The target was a protein from the adzuki bean, Phaseolus angularis, annotated as containing a mannose-1-phosphate guanyltransferase C-terminal domain. The sequence used may be only one domain of it.

Target sequence: MFSLLSRLRGFNYGWVKGEIVLGAIGPGCIIEQGVRLKSCTVMRGVRVKWHACISSSIIGWHSTVGQWARVDNMTILGEDVHVCDEIYSNGGVVLPHKEIKSNILKPEIVM

Its site was a largely hydrophobic surface of strands and loops, facing a 72-residue minibinder.

Starting binder: ENFFSFSFGKSPEQQEFILAFLDFVEKLKELKKLSPEKKKEAIEKMRRLFRRAGRGNKMAERKLDLLERALN

Co-folded model of the target and the binder:
Amino acid sequence: MFSLLSRLRGFNYGWVKGEIVLGAIGPGCIIEQGVRLKSCTVMRGVRVKWHACISSSIIGWHSTVGQWARVDNMTILGEDVHVCDEIYSNGGVVLPHKEIKSNILKPEIVM
Amino acid sequence: ENFFSFSFGKSPEQQEFILAFLDFVEKLKELKKLSPEKKKEAIEKMRRLFRRAGRGNKMAERKLDLLERALN
Repeated sequence: MFSLLSRLRGFNYGWVKGEIVLGAIGPGCIIEQGVRLKSCTVMRGVRVKWHACISSSIIGWHSTVGQWARVDNMTILGEDVHVCDEIYSNGGVVLPHKEIKSNILKPEIVM
Repeated sequence: ENFFSFSFGKSPEQQEFILAFLDFVEKLKELKKLSPEKKKEAIEKMRRLFRRAGRGNKMAERKLDLLERALN
């Protein structure tokens, strides 16, 4: 059944060290140095920048998570969402094609 | 190094739920325009997929509650 490991190709670019625990990473992802991924799903074509931390969240296709950003508490990013550097998301639900420039301090929907 | 070793592949139901979740979010604006009966069916479909995926995640369940409120 499983060519699942072939789908984890995103480890190779920009990756020096990082932790992925109970997550899925789609093809074509770029995971930069210092990133921590725990219990998350990262769809294809996502870029997770320097020292970002993603826990218990779903990151939609072609999205970008900024440097030192923290994405947690079942945050759901739609397709092509850009989380700016140093942003914290606590359970945000972000519709596609949004740029997140300020913290999401509680579960809410960003349309 | 840690990775999402096989959680996607361990359960096709979990994969189906995650993909449906993203699709639901992508279409949320369109879903808001549906009749109340169709909105209820969309939410019930998501809840059935959640149940099939094993119901292990209270955060996901709360998120479905949030989405249901947003539709109504």

At the start, the binder's first helix lay across target Ile58, Trp61, Ile76, Val93 and Leu95, while its third helix reached from target Met74 to Ile109. All structures and outcomes here were computed, and none was measured in an experiment. Each trial was compared with the parent, meaning the best design up to that point.

## Trial 1: Positions 1, 25, 59 and 63

E1I+V25Y+M59Q+K63V was computed to be strongly unfavorable, and the parent stayed. Binder Val25 had rested against target Val93 and Leu95, and binder Lys63 had hydrogen-bonded to the backbone of target Met74 and Gly91. Tyrosine may have been too bulky, and valine cannot make those side-chain bonds, but the mutant could not be placed reliably enough to tell.

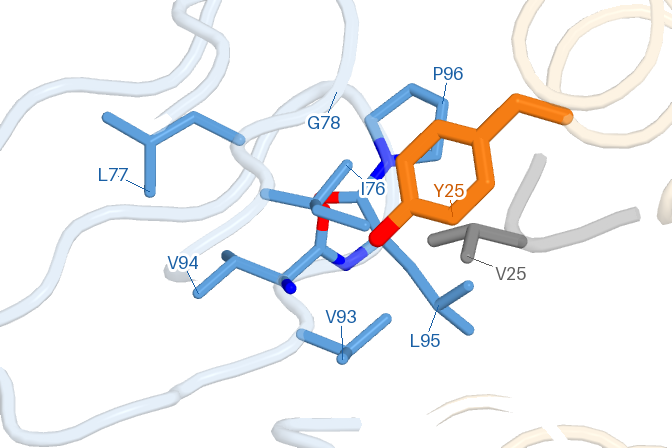
Binder mutation V25Y near target Ile76, Val93 and Leu95, with the old side chain gray, the new one orange and target residues blue. Only one of the repeated predictions is pictured each time, with dashes for its possible hydrogen bonds; the description keeps to bonds found in a majority of the models.

## Trial 2: Positions 7 and 10

S7N+K10L was expected to enhance affinity and became the parent. Neither binder position had held a steady contact before. Now Leu10 lay against target Leu22, Gly23 and Ala24, while Asn7 only grazed the surface. The binder shifted, its Phe4 meeting target Thr41 and Met43 and its Ser5 pairing backbone to backbone with target Ile25. A leucine on this nonpolar patch plausibly helped seat the binder's strand, though neither mutation was tested alone.

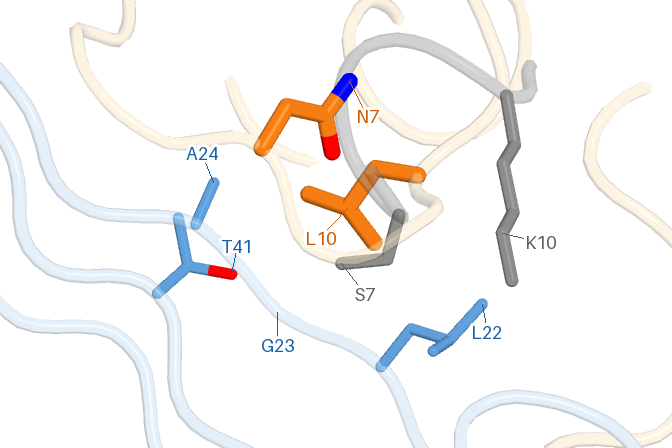
Binder mutations S7N+K10L near target Leu22, Gly23 and Ala24, with the old binder laid onto the new pose.

## Trial 3: Positions 5 and 6

For S5Y+F6H, the predicted effect was negative, so the parent was kept. Both binder positions retained their backbone bonds to target Ile25, and Tyr5 added contact with target Leu5 and Pro27. However, the more polar His6 lost the packing of Phe6 against target Phe2, Leu4 and Ile25. Either that loss or the bulk of the tyrosine could have been responsible.

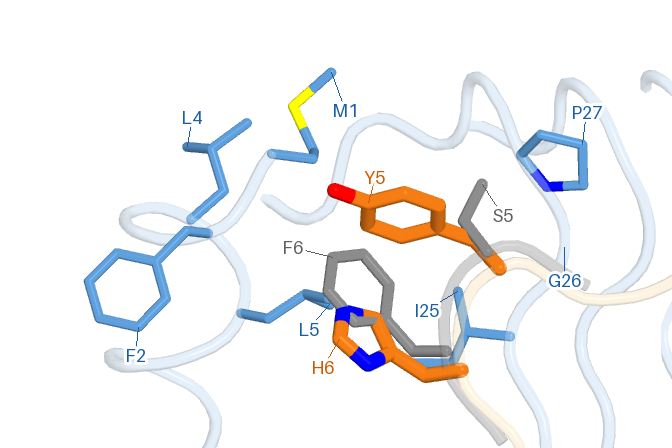
Binder mutations S5Y+F6H near target Phe2, Leu4, Leu5, Ile25 and Pro27.

## Trial 4: Positions 6, 26 and 66

F6Q+E26D+L66M left predicted affinity about the same and was not adopted. Binder Gln6 kept the backbone pairing without the ring's packing, so that packing looked dispensable here. Binder Asp26 gained a hydrogen bond to the backbone of target Glu79, yet still put one negative charge beside another. Binder Met66 covered target Pro107, Glu108 and Ile109, as leucine had.

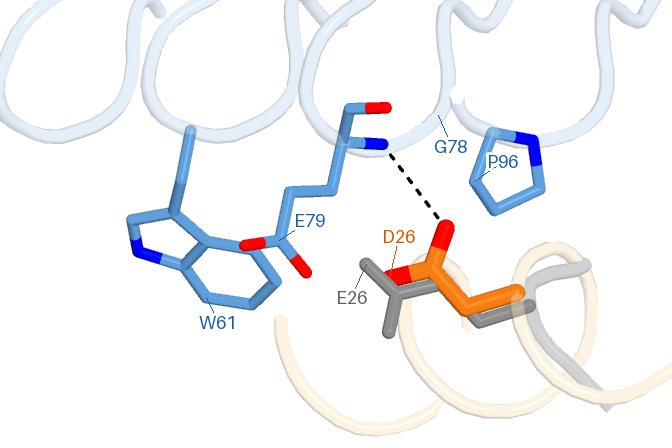
Binder mutation E26D near target Glu79 and Pro96.

## Trial 5: Positions 6, 19 and 57

The calculation heavily disfavored F6G+L19E+N57V, and the parent stood. Binder positions 6, 19 and 57 lost their contacts with target Ile25, Trp61 and Trp15, respectively. The pose shifted, and binder Ser5 and Phe8 lost their backbone bonds too. Flexible glycine may have loosened the strand, while glutamate was probably a poor substitute for leucine against a tryptophan ring.

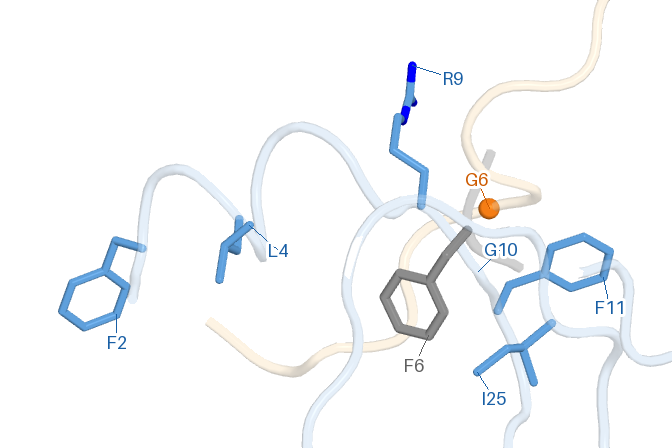
Binder mutation F6G near target Phe2, Leu4 and Ile25.

## Trial 6: Positions 9, 17, 21 and 28

G9L+F17L+F21R+L28Y was expected to be a far weaker binder and was dropped. Binder Phe21 had sat on target Met74 and Ile76, and binder Leu28 on target Leu95, Ile109 and Met111. Burying an arginine in such nonpolar surroundings would likely be costly, but no dependable pose emerged to show what happened.

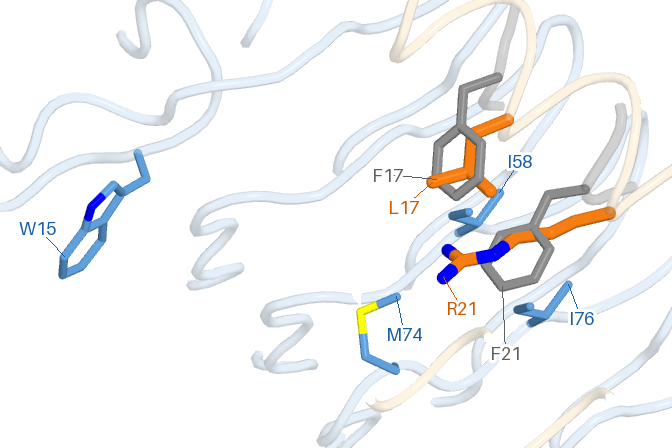
Binder mutations F17L+F21R near target Trp15, Ile58, Met74 and Ile76.

## Trial 7: Positions 5, 26 and 59

S5A+E26N+M59K was favored by the calculation and carried forward. Binder Ala5 kept its backbone bond to target Ile25 and added packing on Pro27. Binder Asn26 hydrogen-bonded to the backbone of target Glu79, as aspartate had, but without the like charge. Binder Lys59 stayed on target Met74 and let go of Ser56. Relief of repulsion was a reasonable explanation, although the three changes were not separated.

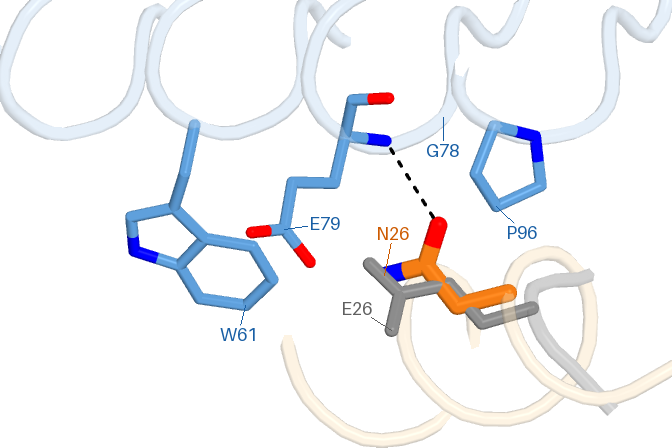
Binder mutation E26N near target Glu79 and Pro96.

## Trial 8: Positions 3 and 55

F3P+R55K was computed to be neutral, leaving the parent in place. At binder position 3, proline merely brushed target Gly26, Pro27 and Met43, as phenylalanine had. Neither residue at binder position 55 touched the target steadily. Both positions seemed peripheral.

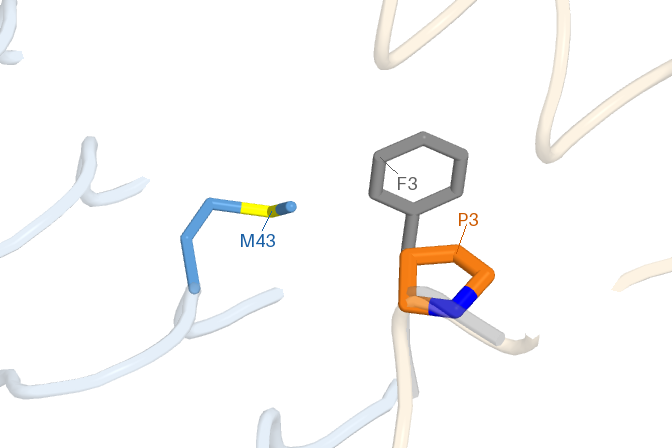
Binder mutation F3P near target Met43.

## Trial 9: Positions 10 and 32

L10E+K32R was expected to reduce affinity and was set aside. Binder Arg32 met target Met111 just as lysine had, but binder Glu10 lost the leucine's contact with target Gly23. The pose moved, taking binder Phe4 off target Ala24, Ile25 and Thr41. With lysine and glutamate both failing to settle there, position 10 appeared to prefer a nonpolar side chain.

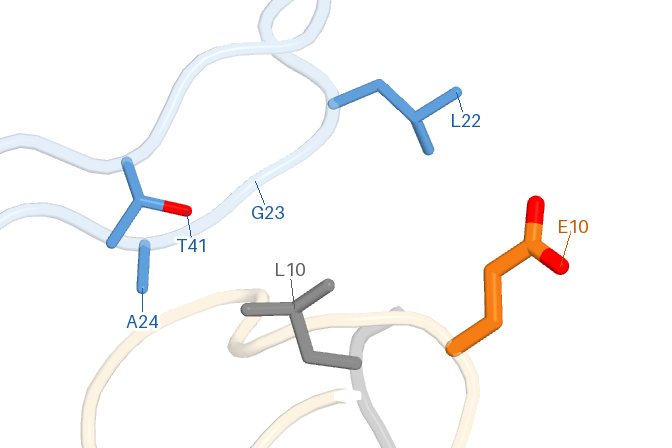
Binder mutation L10E near target Leu22, Gly23 and Ala24.

## Trial 10: Positions 19, 21 and 32

The predicted effect of L19A+F21P+K32R was strongly negative, and the parent remained. Binder Ala19 no longer reached target Trp61, binder Pro21 traded target Met74 and Ile76 for Ile58, and binder Arg32 only skimmed target Met111. Proline lacks the backbone hydrogen a helix needs, so it may have distorted the first helix. In the shifted pose, binder Ala5 also lost its pairing with target Ile25.

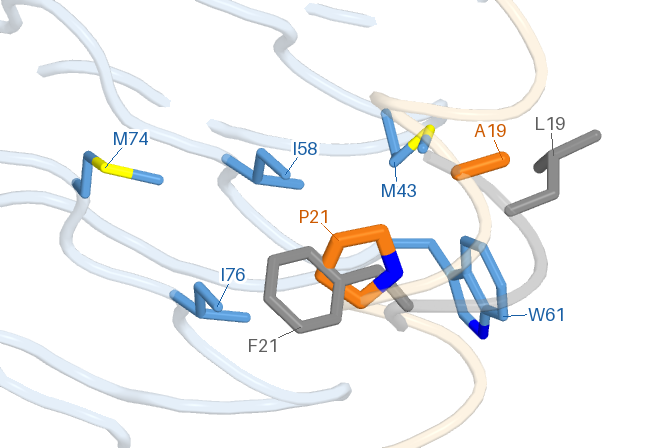
Binder mutations L19A+F21P near target Ile58, Trp61, Met74 and Ile76.

## Trial 11: Positions 6 and 8

F6W+F8S was computed to be unfavorable and was not kept. Binder Phe8 had bonded to the backbone of target Gly23 and packed against Gly23 and Ile25, whereas Ser8 made no lasting contact. As the binder shifted, its Trp6 landed on target Leu22, without the backbone bond to Ile25. The side chains apparently helped determine whether the strand could pair.

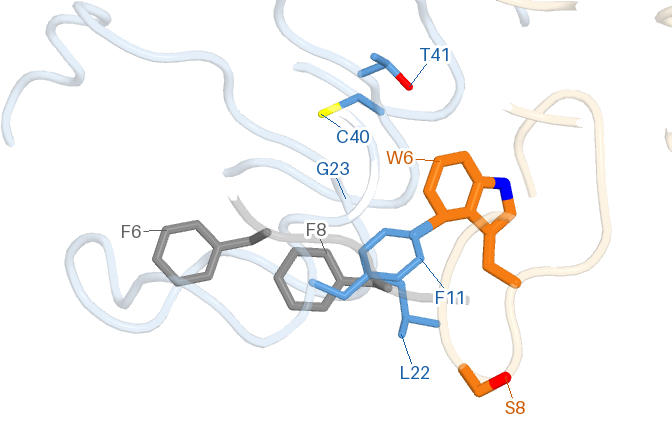
Binder mutations F6W+F8S near target Phe11, Leu22 and Gly23, with the old binder laid onto the new pose.

## Trial 12: Positions 8, 9 and 63

With F8H+G9S+K63I, the design was expected to be a much weaker binder, so the parent held. Binder His8 and Ser9 made no steady contact, and the pose changed. Binder Ile63 still touched target Val93 but lost the hydrogen bonds to target Met74 and Gly91. Lysine likely suited this spot because its carbon chain could pack while its amino group reached backbone oxygens, although the strand mutations may also have contributed.

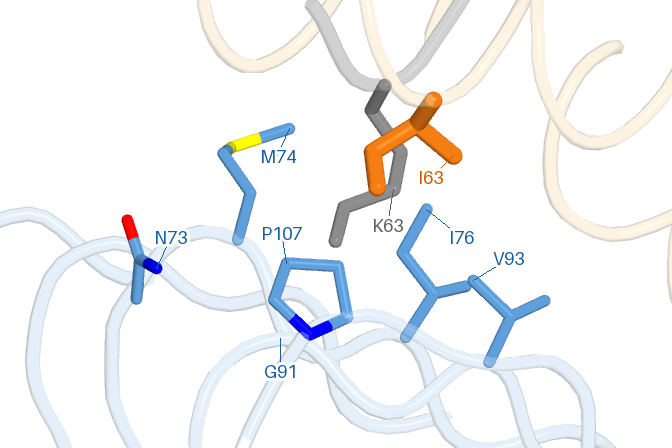
Binder mutation K63I near target Met74, Ile76, Gly91 and Val93.

## Trial 13: Positions 4 and 6

F4V+F6I was disfavored by the calculation and discarded. Binder Phe4 had spanned target Ala24, Ile25, Thr41 and Met43, but in a shifted pose the smaller Val4 met target Leu8 and Phe11 instead. Binder Ile6 lost steady contact, and binder Ala5 came unpaired. Hydrophobicity alone seemed insufficient, and size and shape probably mattered too.

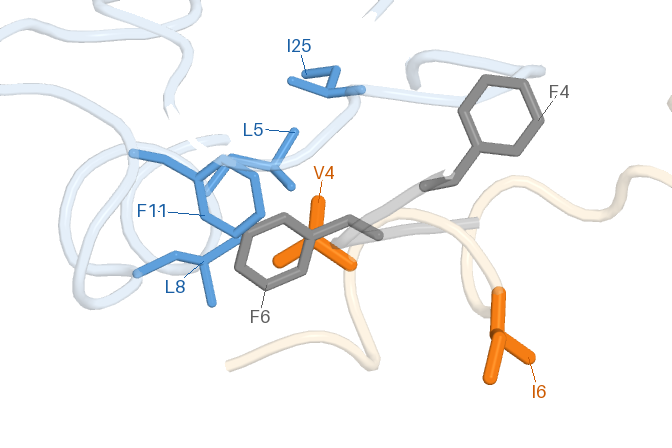
Binder mutations F4V+F6I near target Leu8, Phe11 and Ile25, with the old binder laid onto the new pose.

## Trial 14: Positions 7, 29 and 60

N7M+K29E+A60P was expected to reduce affinity sharply, and the parent stayed. The contacts did little to explain this. Binder Met7 packed on target Ala24, binder Pro60 on target Met74, and binder Glu29 kept target Leu95 while removing a like charge near target Lys98. Binder Phe8 did lose its packing on target Gly23, and proline may have strained the third helix.

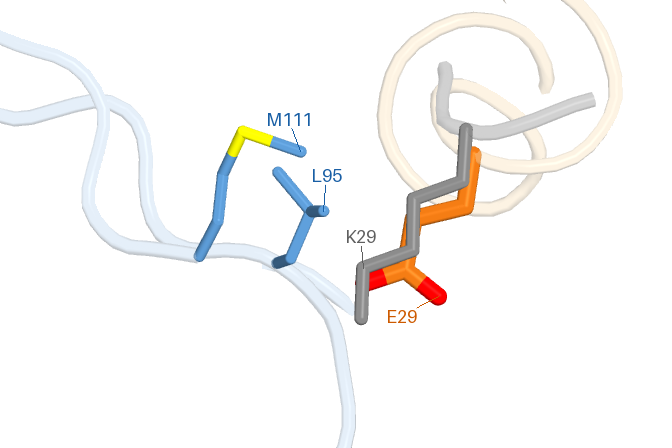
Binder mutation K29E near target Leu95 and Met111.

## Trial 15: Positions 3, 21, 29 and 70

F3P+F21L+K29E+A70E was computed to be favorable and became the parent. Binder Glu70 reached target Ile109 and Met111, where alanine had hardly made contact. Binder Leu21 kept target Ile76 but gave up Met74, and binder Pro3 stayed peripheral. Binder Glu29 again removed the like charge near target Lys98, suggesting that the previous setback came from its companion mutations. No single change could be credited with the gain.

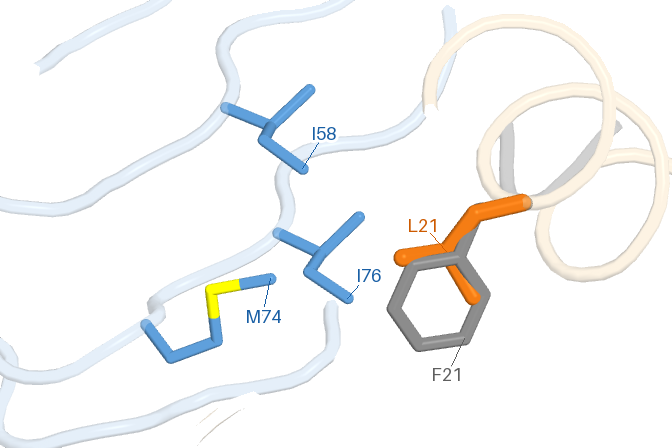
Binder mutation F21L near target Ile58, Met74 and Ile76.

## Trial 16: Positions 3, 21 and 29

P3Q+L21I+E29F made little difference to predicted affinity, so the parent was retained. Binder Gln3 touched the target only lightly, and binder Ile21 rested on target Ile76 as leucine had. Binder Phe29 added target Met111 to its contact with Leu95, but the extra packing brought no net computed benefit.

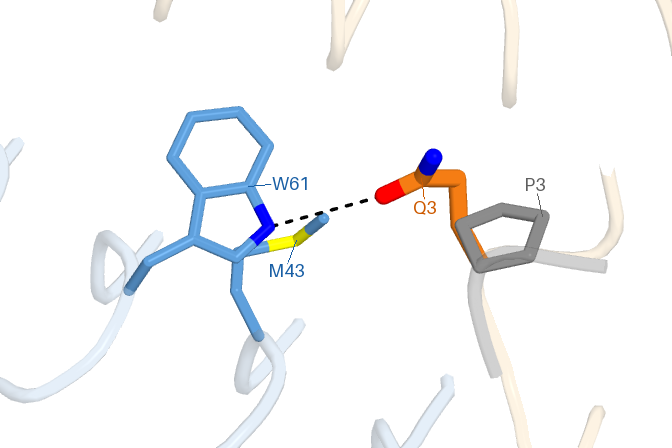
Binder mutation P3Q near target Met43 and Trp61.

## Trial 17: Positions 4, 5 and 66

For F4E+A5I+L66F, the predicted effect was negative, and the parent was unchanged. Binder Glu4 abandoned the patch around target Ile25 and Met43, and binder Ile5 lost both the backbone pairing and target Pro27. Binder Phe66 added target Val93 and Pro107, but this apparently could not offset the loosened strand.

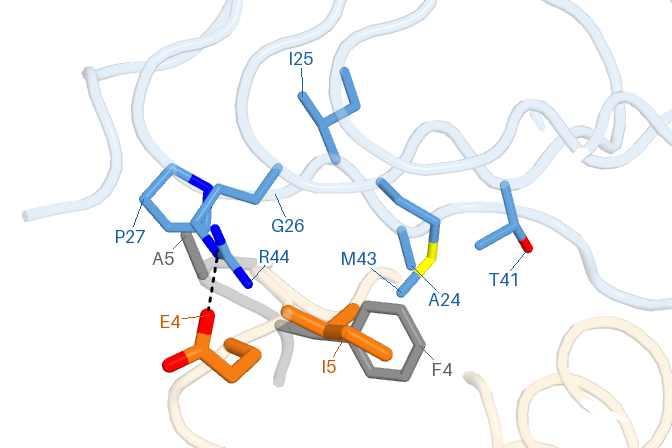
Binder mutations F4E+A5I near target Ile25, Pro27, Thr41 and Met43.

## Trial 18: Positions 5, 10 and 70

A5E+L10G+E70D was expected to be a weaker binder and was not taken forward. Binder Glu5 and Gly10 lost steady contact, and the shorter Asp70 reached target Ile109 but not Met111. The pose shifted, and binder Phe6 and Phe8 lost their backbone bonds, consistent with the strand relying on nonpolar contacts at its ends.

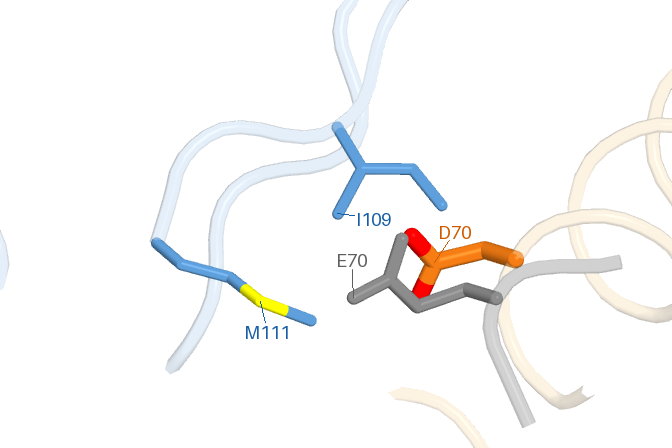
Binder mutation E70D near target Ile109 and Met111.

## The resulting design

The best design came from trial 15 and combined the mutations of trials 2, 7 and 15: F3P+S5A+S7N+K10L+F21L+E26N+K29E+M59K+A70E. It was expected to be a far stronger binder than the starting design, and its interface was modelled with confidence.

Final binder: ENPFAFNFGLSPEQQEFILALLDFVNKLEELKKLSPEKKKEAIEKMRRLFRRAGRGNKKAERKLDLLERELN

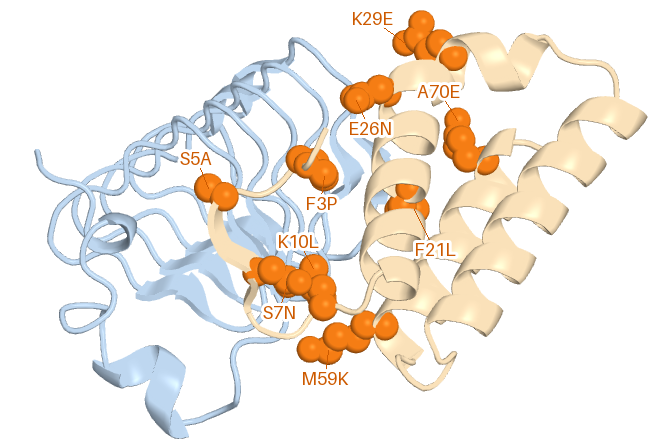
The whole final complex, with the target pale blue, the binder pale orange and side chains that differ from the start as orange spheres.

## What this target wants

The predictions favored a binder strand paired with the target backbone from Leu22 to Ile25. That meant phenylalanine at binder positions 4 and 8, a small residue at 5 and leucine at 10. Phe6 was retained, although glutamine was tolerated there in one combination.

On the first helix, they favored nonpolar side chains: binder Ile18, Leu19 and Leu22 over target Ile58 and Trp61, leucine or isoleucine at 21 against target Ile76, and Val25 and Leu28 against target Val93 and Leu95. The favored designs also had neutral Asn26 beside target Glu79, and the best had no positive charge at 29 near target Lys98. On the third helix, binder Lys63 supplied hydrogen bonds to the backbone of target Met74 and Gly91, while Leu66 and the long Glu70 covered target Ile109.

The calculation disfavored combinations that put proline inside these helices, charge or very small residues in place of nonpolar anchors, or a branched hydrophobic residue in place of Lys63. Because mutations always came in groups, these preferences remained inferences.